Minibinder designs against an SCP domain-containing protein from Planktosalinus

The target is the SCP domain-containing protein from Planktosalinus, with this sequence: MISLSFYSCSKDELIKENTQITSNQSQIEFTRDYQFENQFLIILNNYLNSNNYNQLERIPEADEVANLHTQNMIEVNSLHHDNFSERQHYFVDLGYTTLRENLAMGYSNPETLLNAWLQSPSHKSAIESNSHKTGLSILKNQNGKYFITQLYIK
The starting minibinder, which served as the first template, has this sequence: MRLTEEERFLRNVRGVVNAPELSLAAKFRLVYYLARVLLRNTRGEGRSRSVTVTQDDDGRFTISLSPDDDAAARQ

The predicted pose of the binder on its target:
Amino acid sequence: MISLSFYSCSKDELIKENTQITSNQSQIEFTRDYQFENQFLIILNNYLNSNNYNQLERIPEADEVANLHTQNMIEVNSLHHDNFSERQHYFVDLGYTTLRENLAMGYSNPETLLNAWLQSPSHKSAIESNSHKTGLSILKNQNGKYFITQLYIK
Amino acid sequence: MRLTEEERFLRNVRGVVNAPELSLAAKFRLVYYLARVLLRNTRGEGRSRSVTVTQDDDGRFTISLSPDDDAAARQ
């Protein structure tokens, strides 16, 4: 039996957790690049505004879902859309209608990343889906390679 | 090295519960989401798996899964 225990002090306060998770070897090493995330979203929203699409607002829950998936991709050093249906179901249960997802690895420049996605019809379609909310995670593995997940939620 | 589904679940739960931007309700929803992912991804492995999430009157959350079957199989 493995169990986690944590507790809350009151409504909306930060939860302090006492986690007793026994993981016997496997911490996946990564660094989150918040500056890259912020720069990319600014550039993306400038593009969207200039082309008469809705600008995207981050929501913390979508950021965390993106972050969990990016960690999974770092774990196997590969891009994959595994568990996409579960991510979509999660947001549909919250009242959203659609989920779109763009992935990338090996990009370290925000403008290069946007241009690459816009030159790919499927990735461009996700960007131009006229969604309202987004989640974004850009993680760097221990070899310096970036992995990126962006979610578009309508 | 690739994690087992159970190890990945526990790593992901730790990340969610420690995320400072998430409300308590969001943490609860995401832990349930992660439990669903675990159960879906281990379906058909020939073992029963269960995830139990409880909250006591003091507001403590306990998340229990059936790792004894999975741990015994790995050992």
């Amino acid at each position: 039996m493995i169990s986690l225990s944590f507790y809350s002090c009151s409504k909306d306060e930060l939860i302090k957790e006492n986690t007793q998770i026994t993981s016997n070897q496997s911490q996946i090493e990564f660094t989150r690049d918040y500056q890259f995330e912020n720069q990319f979203l600014i550039i993306l929203n400038n593009y969207l505004n200039s082309n008469n699409y809705n600008q995207l607002e981050r929501i913390p829950e979508a950021d965390e879902v993106a972050n969990l998936h990016t960690q999974n991709m770092i774990e196997v050093n590969s891009l994959h859309h595994d568990n996409f249906s579960e991510r979509q179901h999660y947001f549909v249960d919250l009242g959203y209608t659609t989920l779109r997802e763009n992935l990338a690895m090996g990009y370290s420049n925000p403008e290069t990343l946007l241009n690459a996605w816009l030159q790919s019809p499927s990735h461009k379609s996700a960007i131009e889906s006229n969604s309202h909310k987004t989640g974004l995670s850009i993680l760097k593995n221990q070899n310096g390679k970036y992995f990126i997940t962006q979610l578009y939620i309508k | 090295m690739r994690l087992t589904e159970e190890e990945r679940f526990l790593r992901n739960v730790r990340g969610v519960v420690n995320a400072p931007e998430l409300s308590l309700a969001a943490k609860f929803r995401l832990v349930y989401y992660l439990a669903r992912v675990l159960l879906r991804n281990t379906r058909g492995e020939g073992r029963s798996r269960s995830v139990t999430v409880t909250q006591d009157d003091d507001g403590r959350f306990t998340i229990s899964l059936s790792p004894d079957d999975d741990a015994a199989a790995r050992q």
The structures described here, and every gain, loss or absence of change, were computed and not measured in the laboratory.

The first design carried R11E and G15A, both in the binder's first helix. In the template, binder Arg11 hydrogen-bonded to target Asn72 and formed a salt bridge with target Glu75, while Gly15 only brushed target Glu64. The predicted direction of binding to the target was downward. Glu11 now met target Ser26 instead, Ala15 made slight contact with Glu64 and Leu68, and the binder shifted, bringing its Arg14 against target Ile21. A likely reason is that an acidic residue cannot replace Arg11's salt bridge to an acidic partner. The starting sequence remained the template.

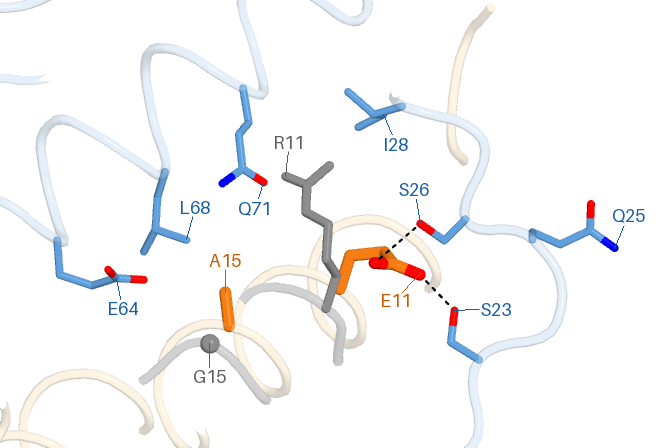
Close-up of R11E and G15A, with the old side chains gray, the new ones orange and target residues including Ser26, Glu64 and Leu68 blue. Throughout, dashed lines are the polar contacts of just the one model drawn; only those that persist from model to model count as bonds in the text.

The next design combined L3Y in the N-terminal loop, L34F in the second helix and F61I in the second strand. Binder Leu3 packed on target Ser26 and Glu75 and hydrogen-bonded to Glu75 through its backbone; Leu34 packed on target Leu68; Phe61 had no lasting target contact. With the template as the point of comparison, the predicted binding outcome was a large loss. The model gave no dependable placement of this binder, so there are no new contacts to read. The larger aromatic rings at 3 and 34 may have fitted poorly, but the three substitutions cannot be separated. The template was unchanged.

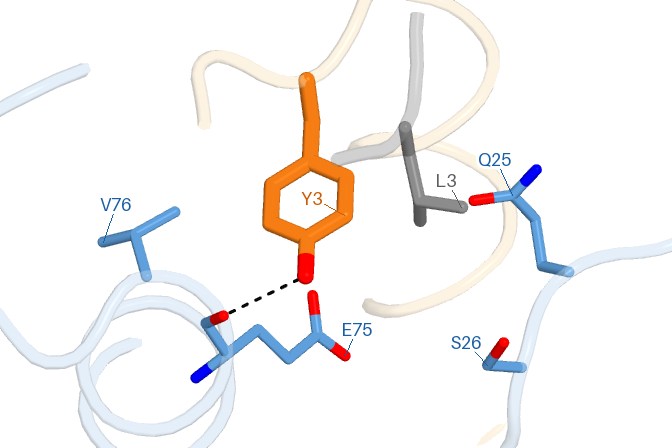
Close-up of L3Y, with target residues Gln25, Ser26, Glu75 and Val76.

L10Y, F61M and T62Y came next, the first in helix one and the others in the second strand. None of the three original binder residues had a steady contact with the target. Taken together, the substitutions were predicted to be binding-neutral. Tyr10 gained packing against target Glu17, while Met61 and Tyr62 still touched nothing consistently, and the binder moved somewhat. One new contact at the edge of the interface may simply have been too little to matter. The starting sequence was kept as the template.

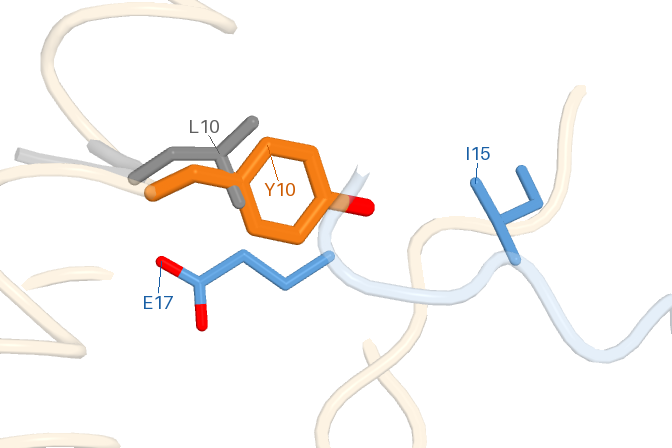
Close-up of L10Y, with the old binder laid onto the new pose and target residues Ile15 and Glu17 drawn.

The following design carried V37M in the second helix and R49F in the first strand. Binder Val37 packed on target Glu86; Arg49 had no steady target contact. Binding to the target was compared for this variant, and the predicted result was a gain over the template. Met37 reached both Asn83 and Glu86 of the target, which fits its longer side chain, while Phe49 still made no direct contact. The binder also shifted: Leu10 now packed on target Leu4, Phe28 on target Phe6, and Thr62 hydrogen-bonded to target Ser5, whereas Leu34 left Leu68 and Asn41 lost its bond to Asn83. The gain cannot be assigned to either substitution alone. Both were carried into the new template.

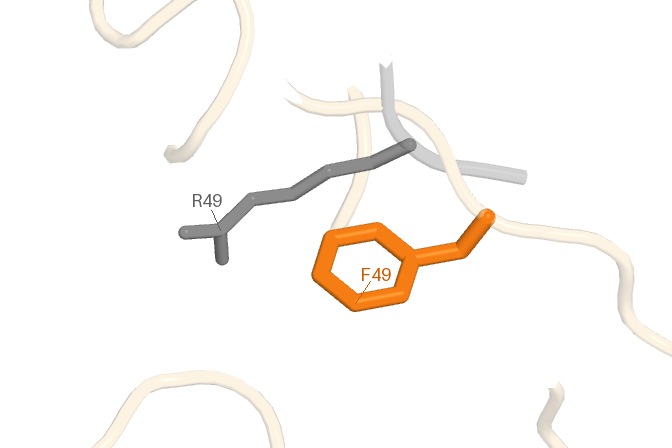
Close-up of R49F, with no target residue near enough to be drawn.

L10V and R14W then changed two positions in helix one. In the new template, binder Leu10 packed on target Ile2 and Leu4, and Arg14 lightly touched Leu4. Carrying these substitutions, the complex was predicted to be less stable than the template. Val10 kept only a faint contact with target Gln25, and Trp14 had no steady partner. Binder Ser64 also left target Met1, although Leu34 regained Leu68 and Asn41 regained Asn83. The smaller valine probably filled the space beside Ile2 and Leu4 less well. Neither substitution was carried on.

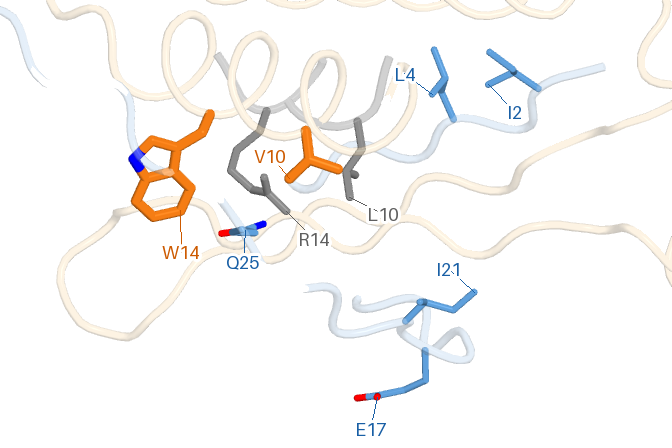
Close-up of L10V and R14W, with target residues Ile2, Leu4, Glu17, Ile21 and Gln25.

Another design brought together N12D and N18S in helix one and R40H in helix two. Binder Asn12 packed on target Leu68, Asn18 grazed target Glu13, and Arg40 both packed on and formed a salt bridge with target Glu86. Judged against the template, the trio was predicted to confer diminished binding to the target. Asp12 still packed on Leu68, Ser18 lost its slight contact, and His40 only grazed Asn83. Binder Arg29 also lost its packing on Tyr90, and Leu30 its packing on Glu61. The missing salt bridge to Glu86 is a plausible contributor. The template stayed as it was.

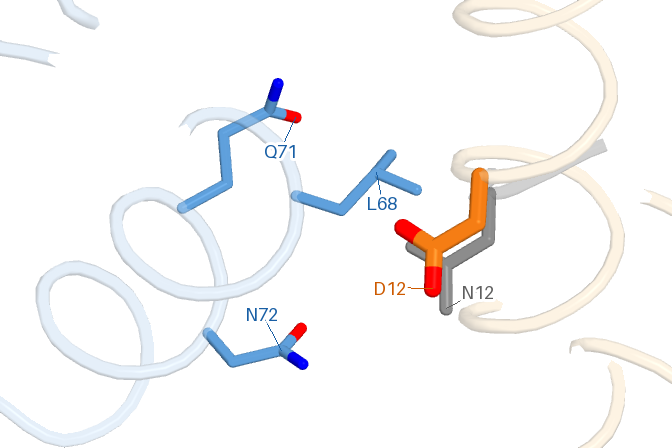
Close-up of N12D, with target residues Leu68, Gln71 and Asn72.

A26K in helix two was paired with R60N in the second strand. Binder Ala26 packed on target Glu61, and Arg60 packed on target Ser5 and Tyr7. For this pair, the predicted direction of binding to the target was again downward. Lys26 did form a salt bridge with Glu61 and a backbone hydrogen bond to Tyr90, but Asn60 reached no steady partner. The binder shifted, adding contacts from Arg8 to Asn72, Arg29 to Asp93 and Leu30 to Val65, while Leu10 left Ile2 and Leu4, and Val13 left Leu4. Losing this packing near the target's N-terminal strand may have outweighed the added charge pairing. The pair was dropped.

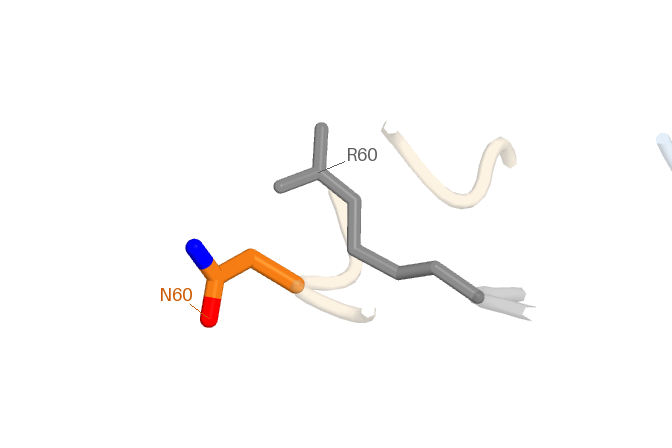
Close-up of R60N, with the old binder laid onto the new pose and no target residue near enough to be drawn.

R2E in the N-terminal loop was tested with Y33G in helix two. Binder Arg2 had only a light contact with target Glu75, whereas Tyr33 packed on target Glu86 and Tyr90. The predicted binding outcome, with the template as the point of comparison, was a large loss. Glu2 packed on target Val76, but Gly33 made no steady contact. The pose shifted, with Leu10 and Val13 leaving the target's first strand while Leu34 gained Leu68, and Ala35 and Leu39 gained Ile2. Glycine has no side chain to replace the tyrosine ring, a likely part of the loss. The template did not change.

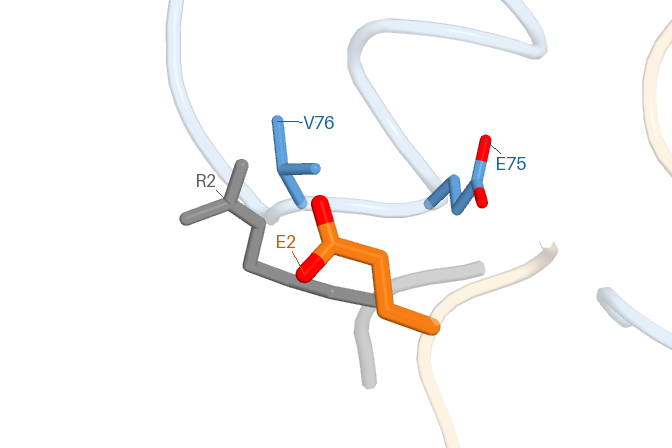
Close-up of R2E, with target residues Glu75 and Val76.

L3I and M37H were then combined. Binder Leu3 packed on target Ile28 and Glu75, with a backbone hydrogen bond to Glu75; Met37 packed on target Asn83 and Glu86. Taken together, the two substitutions were predicted to disfavor binding strongly. The binder adopted a different pose, in which Ile3 packed on Gln27 and Glu75 without the backbone bond, and His37 touched Asn83 and Glu86 only lightly. The more polar histidine may have been a weaker packing partner than methionine, but the changed pose hides each substitution's share. Leu3 and Met37 stayed in the template.

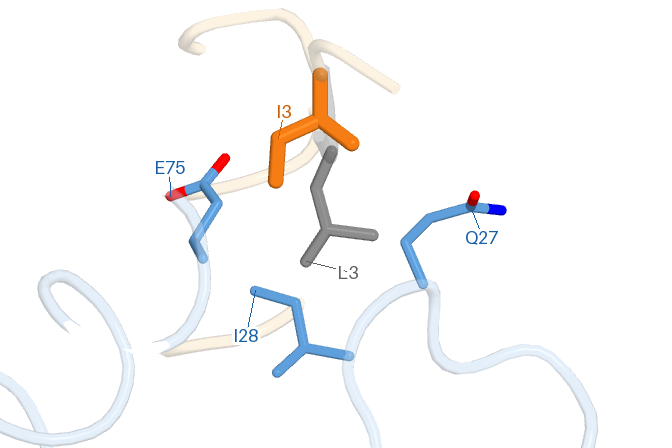
Close-up of L3I, with target residues Gln27, Ile28 and Glu75.

The next design held N12Q and V17I in helix one and G59A in the loop before the second strand. Binder Asn12 packed on target Leu68, Val17 packed on target Phe6, and Gly59 brushed target Tyr7. Binding to the target was again the question, and the predicted result was a gain over the template. Gln12 kept Leu68 and added hydrogen bonds to that residue's backbone and to Gln71 and Asn72, as its longer amide side chain might allow. Ile17 still packed on Phe6, and Ala59 formed a backbone-to-backbone hydrogen bond with Ser8. Tyr33 and Leu34 gained Leu68, although Leu10 lost Leu4 and Arg11 lost Asn72 and Glu75. The credit is shared among the three, and all were carried into the template.

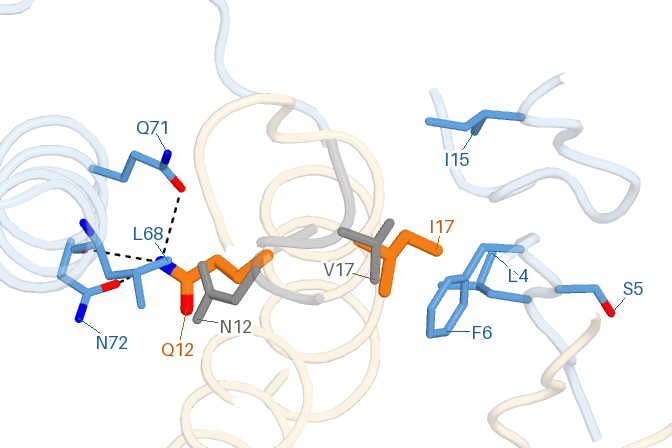
Close-up of N12Q and V17I, with target residues including Phe6, Leu68, Gln71 and Asn72.

L30I and V31I in helix two were joined by T62S in the second strand. Binder Leu30 packed on target Glu64 and Tyr90, Val31 had no steady target contact, and Thr62 hydrogen-bonded to target Ser5. Carrying these substitutions, the complex was predicted to be far less stable than the template. No trustworthy pose emerged, so the contacts cannot explain the drop. Isoleucine's different shape at position 30 may have mattered, but that is unproven. The template was retained.

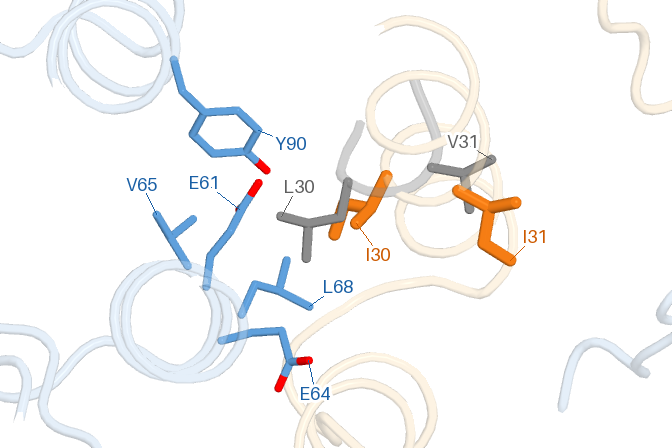
Close-up of L30I and V31I, laid onto the earlier design's pose, with target residues Glu61, Glu64, Val65, Leu68 and Tyr90.

T62S appeared again, now with R40E. In the template, binder Arg40 packed on and formed a salt bridge with target Glu86, while Thr62 hydrogen-bonded to target Ser5. Judged against the template, the pair was predicted to confer greatly diminished binding to the target. The binder's placement was again unreliable. Glu40 would put like charge near Glu86, a reasonable suspect, though T62S was present too. Neither substitution was kept.

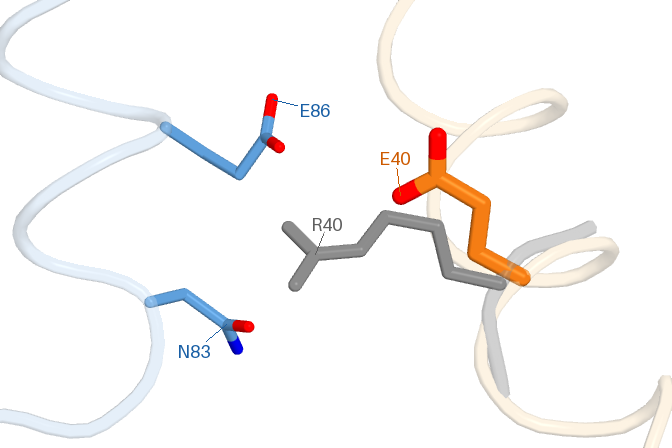
Close-up of R40E, laid onto the earlier design's pose, with target residues Asn83 and Glu86.

R40E was next paired with F28Y, also in helix two. Binder Phe28 packed on target Phe6, and Arg40 held its salt bridge to Glu86. The predicted direction of binding to the target was steeply downward. Once more the model found no believable pose. The charge reversal at 40 is the shared feature of this design and the previous one, but the effect of adding a hydroxyl at 28 remains unknown. The template still carried Phe28 and Arg40.

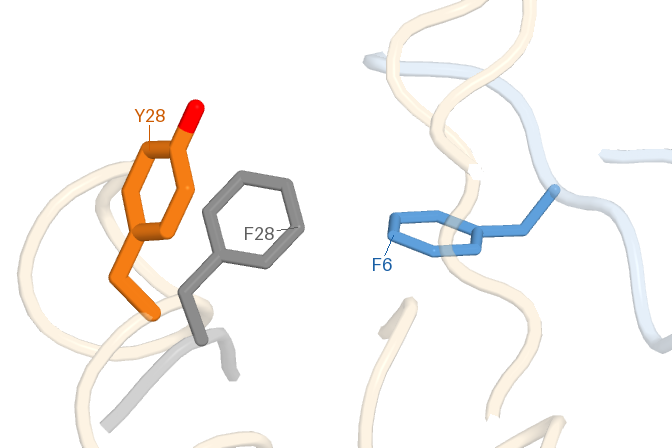
Close-up of F28Y, laid onto the earlier design's pose, with target residue Phe6.

L30I returned alongside Y33L. Binder Leu30 packed on target Glu64 and Tyr90, and Tyr33 on target Leu68, Glu86 and Tyr90. With the template as the point of comparison, the predicted binding outcome was a large loss. The complex had no dependable pose. Leucine lacks tyrosine's aromatic ring and hydroxyl, which may have weakened this patch, but L30I could have contributed as well. Both original residues remained.

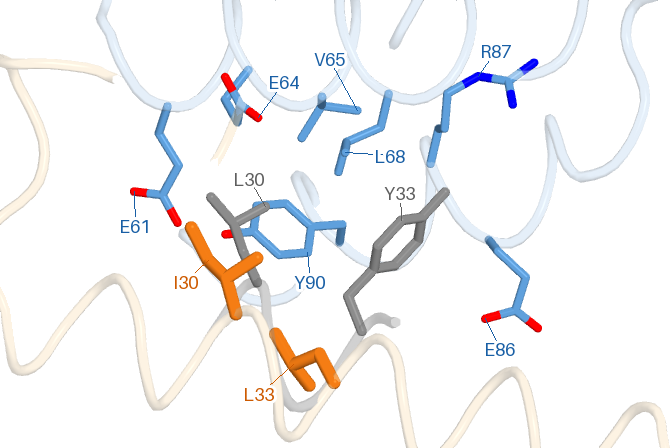
Close-up of L30I and Y33L, laid onto the earlier design's pose, with target residues including Glu64, Leu68, Glu86 and Tyr90.

R29N and L30Y altered neighboring positions in helix two. Binder Arg29 formed a salt bridge with target Glu61 and packed on Tyr90 and Leu94; Leu30 packed on Glu64 and Tyr90. Taken together, the substitutions were predicted to disfavor binding strongly. Asn29 kept only Tyr90, while Tyr30 packed on Val65, Leu68 and Tyr90. The binder shifted: Gln12 lost its bonds to the Leu68 backbone and Gln71, and Val16 left Glu64, despite new contacts from Arg11 to Gln71 and Asn72 and from Ala19 to Glu64. Neutral asparagine cannot supply the lost salt bridge, a probable part of the decline. The template was left intact.

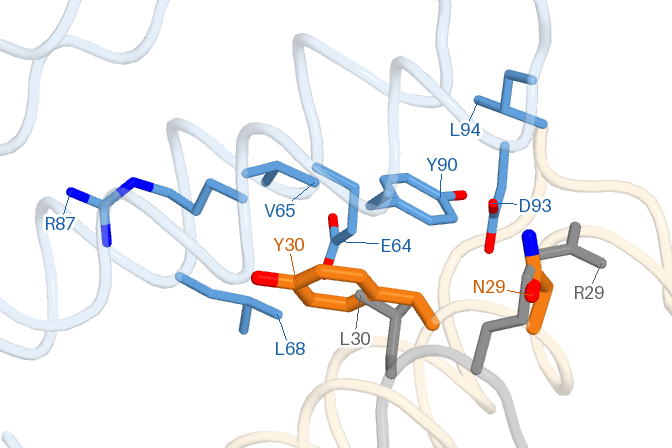
Close-up of R29N and L30Y, with target residues including Val65, Leu68, Tyr90 and Leu94.

The last design combined L34M and R40K, both in helix two. Binder Leu34 packed on target Leu68, and Arg40 packed on and formed a salt bridge with Glu86. Binding to the target was compared once more, and the predicted result was a large loss relative to the template. Met34 still packed on Leu68, and Lys40 kept the salt bridge while adding a hydrogen bond to Asn83. Binder Arg36, however, lost its own salt bridge to Glu86. That loss may have contributed, but the contacts do not account for so large a fall. Neither substitution was carried forward.

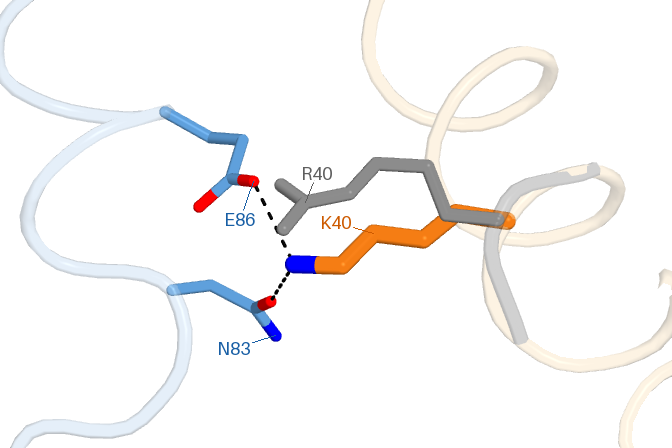
Close-up of R40K, with target residues Asn83 and Glu86.

The best design overall was therefore the template carrying V37M, R49F, N12Q, V17I and G59A, predicted to bind far better than the starting sequence: MRLTEEERFLRQVRGVINAPELSLAAKFRLVYYLARMLLRNTRGEGRSFSVTVTQDDDARFTISLSPDDDAAARQ

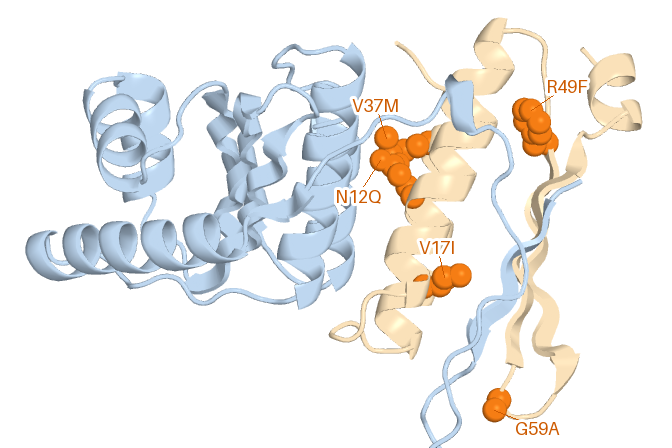
The whole final complex, with the target pale blue, the binder pale orange and the side chains that differ from the start shown as orange spheres.

The predictions favor a binder whose second helix sets basic and aromatic side chains against the target's acidic, partly greasy helices. Arg29 facing Glu61, and Arg36 and Arg40 facing Glu86, suit that surface; every replacement tried at 40, even lysine, came in a design that lost ground. Tyr33 suits the patch formed by Leu68, Glu86 and Tyr90, and both glycine and leucine there accompanied large losses. Leucine is the safest choice at 30 and 34, and also at 3, where its backbone bonds to Glu75. In helix one, Gln12 is favored for reaching Leu68, Gln71 and Asn72, and Ile17 for packing on Phe6. Methionine at 37 is favored beside Asn83, while position 49 has no direct contact to explain its part. Along the target's first strand, Phe28 packs on Phe6, Arg60 on Tyr7, and the binder's second strand adds backbone pairing. Acidic residues at 11 or 40, a missing side chain at 33 and loss of the arginine at 29 are best avoided. Because these substitutions were tested in combination, each lesson about a single position remains provisional.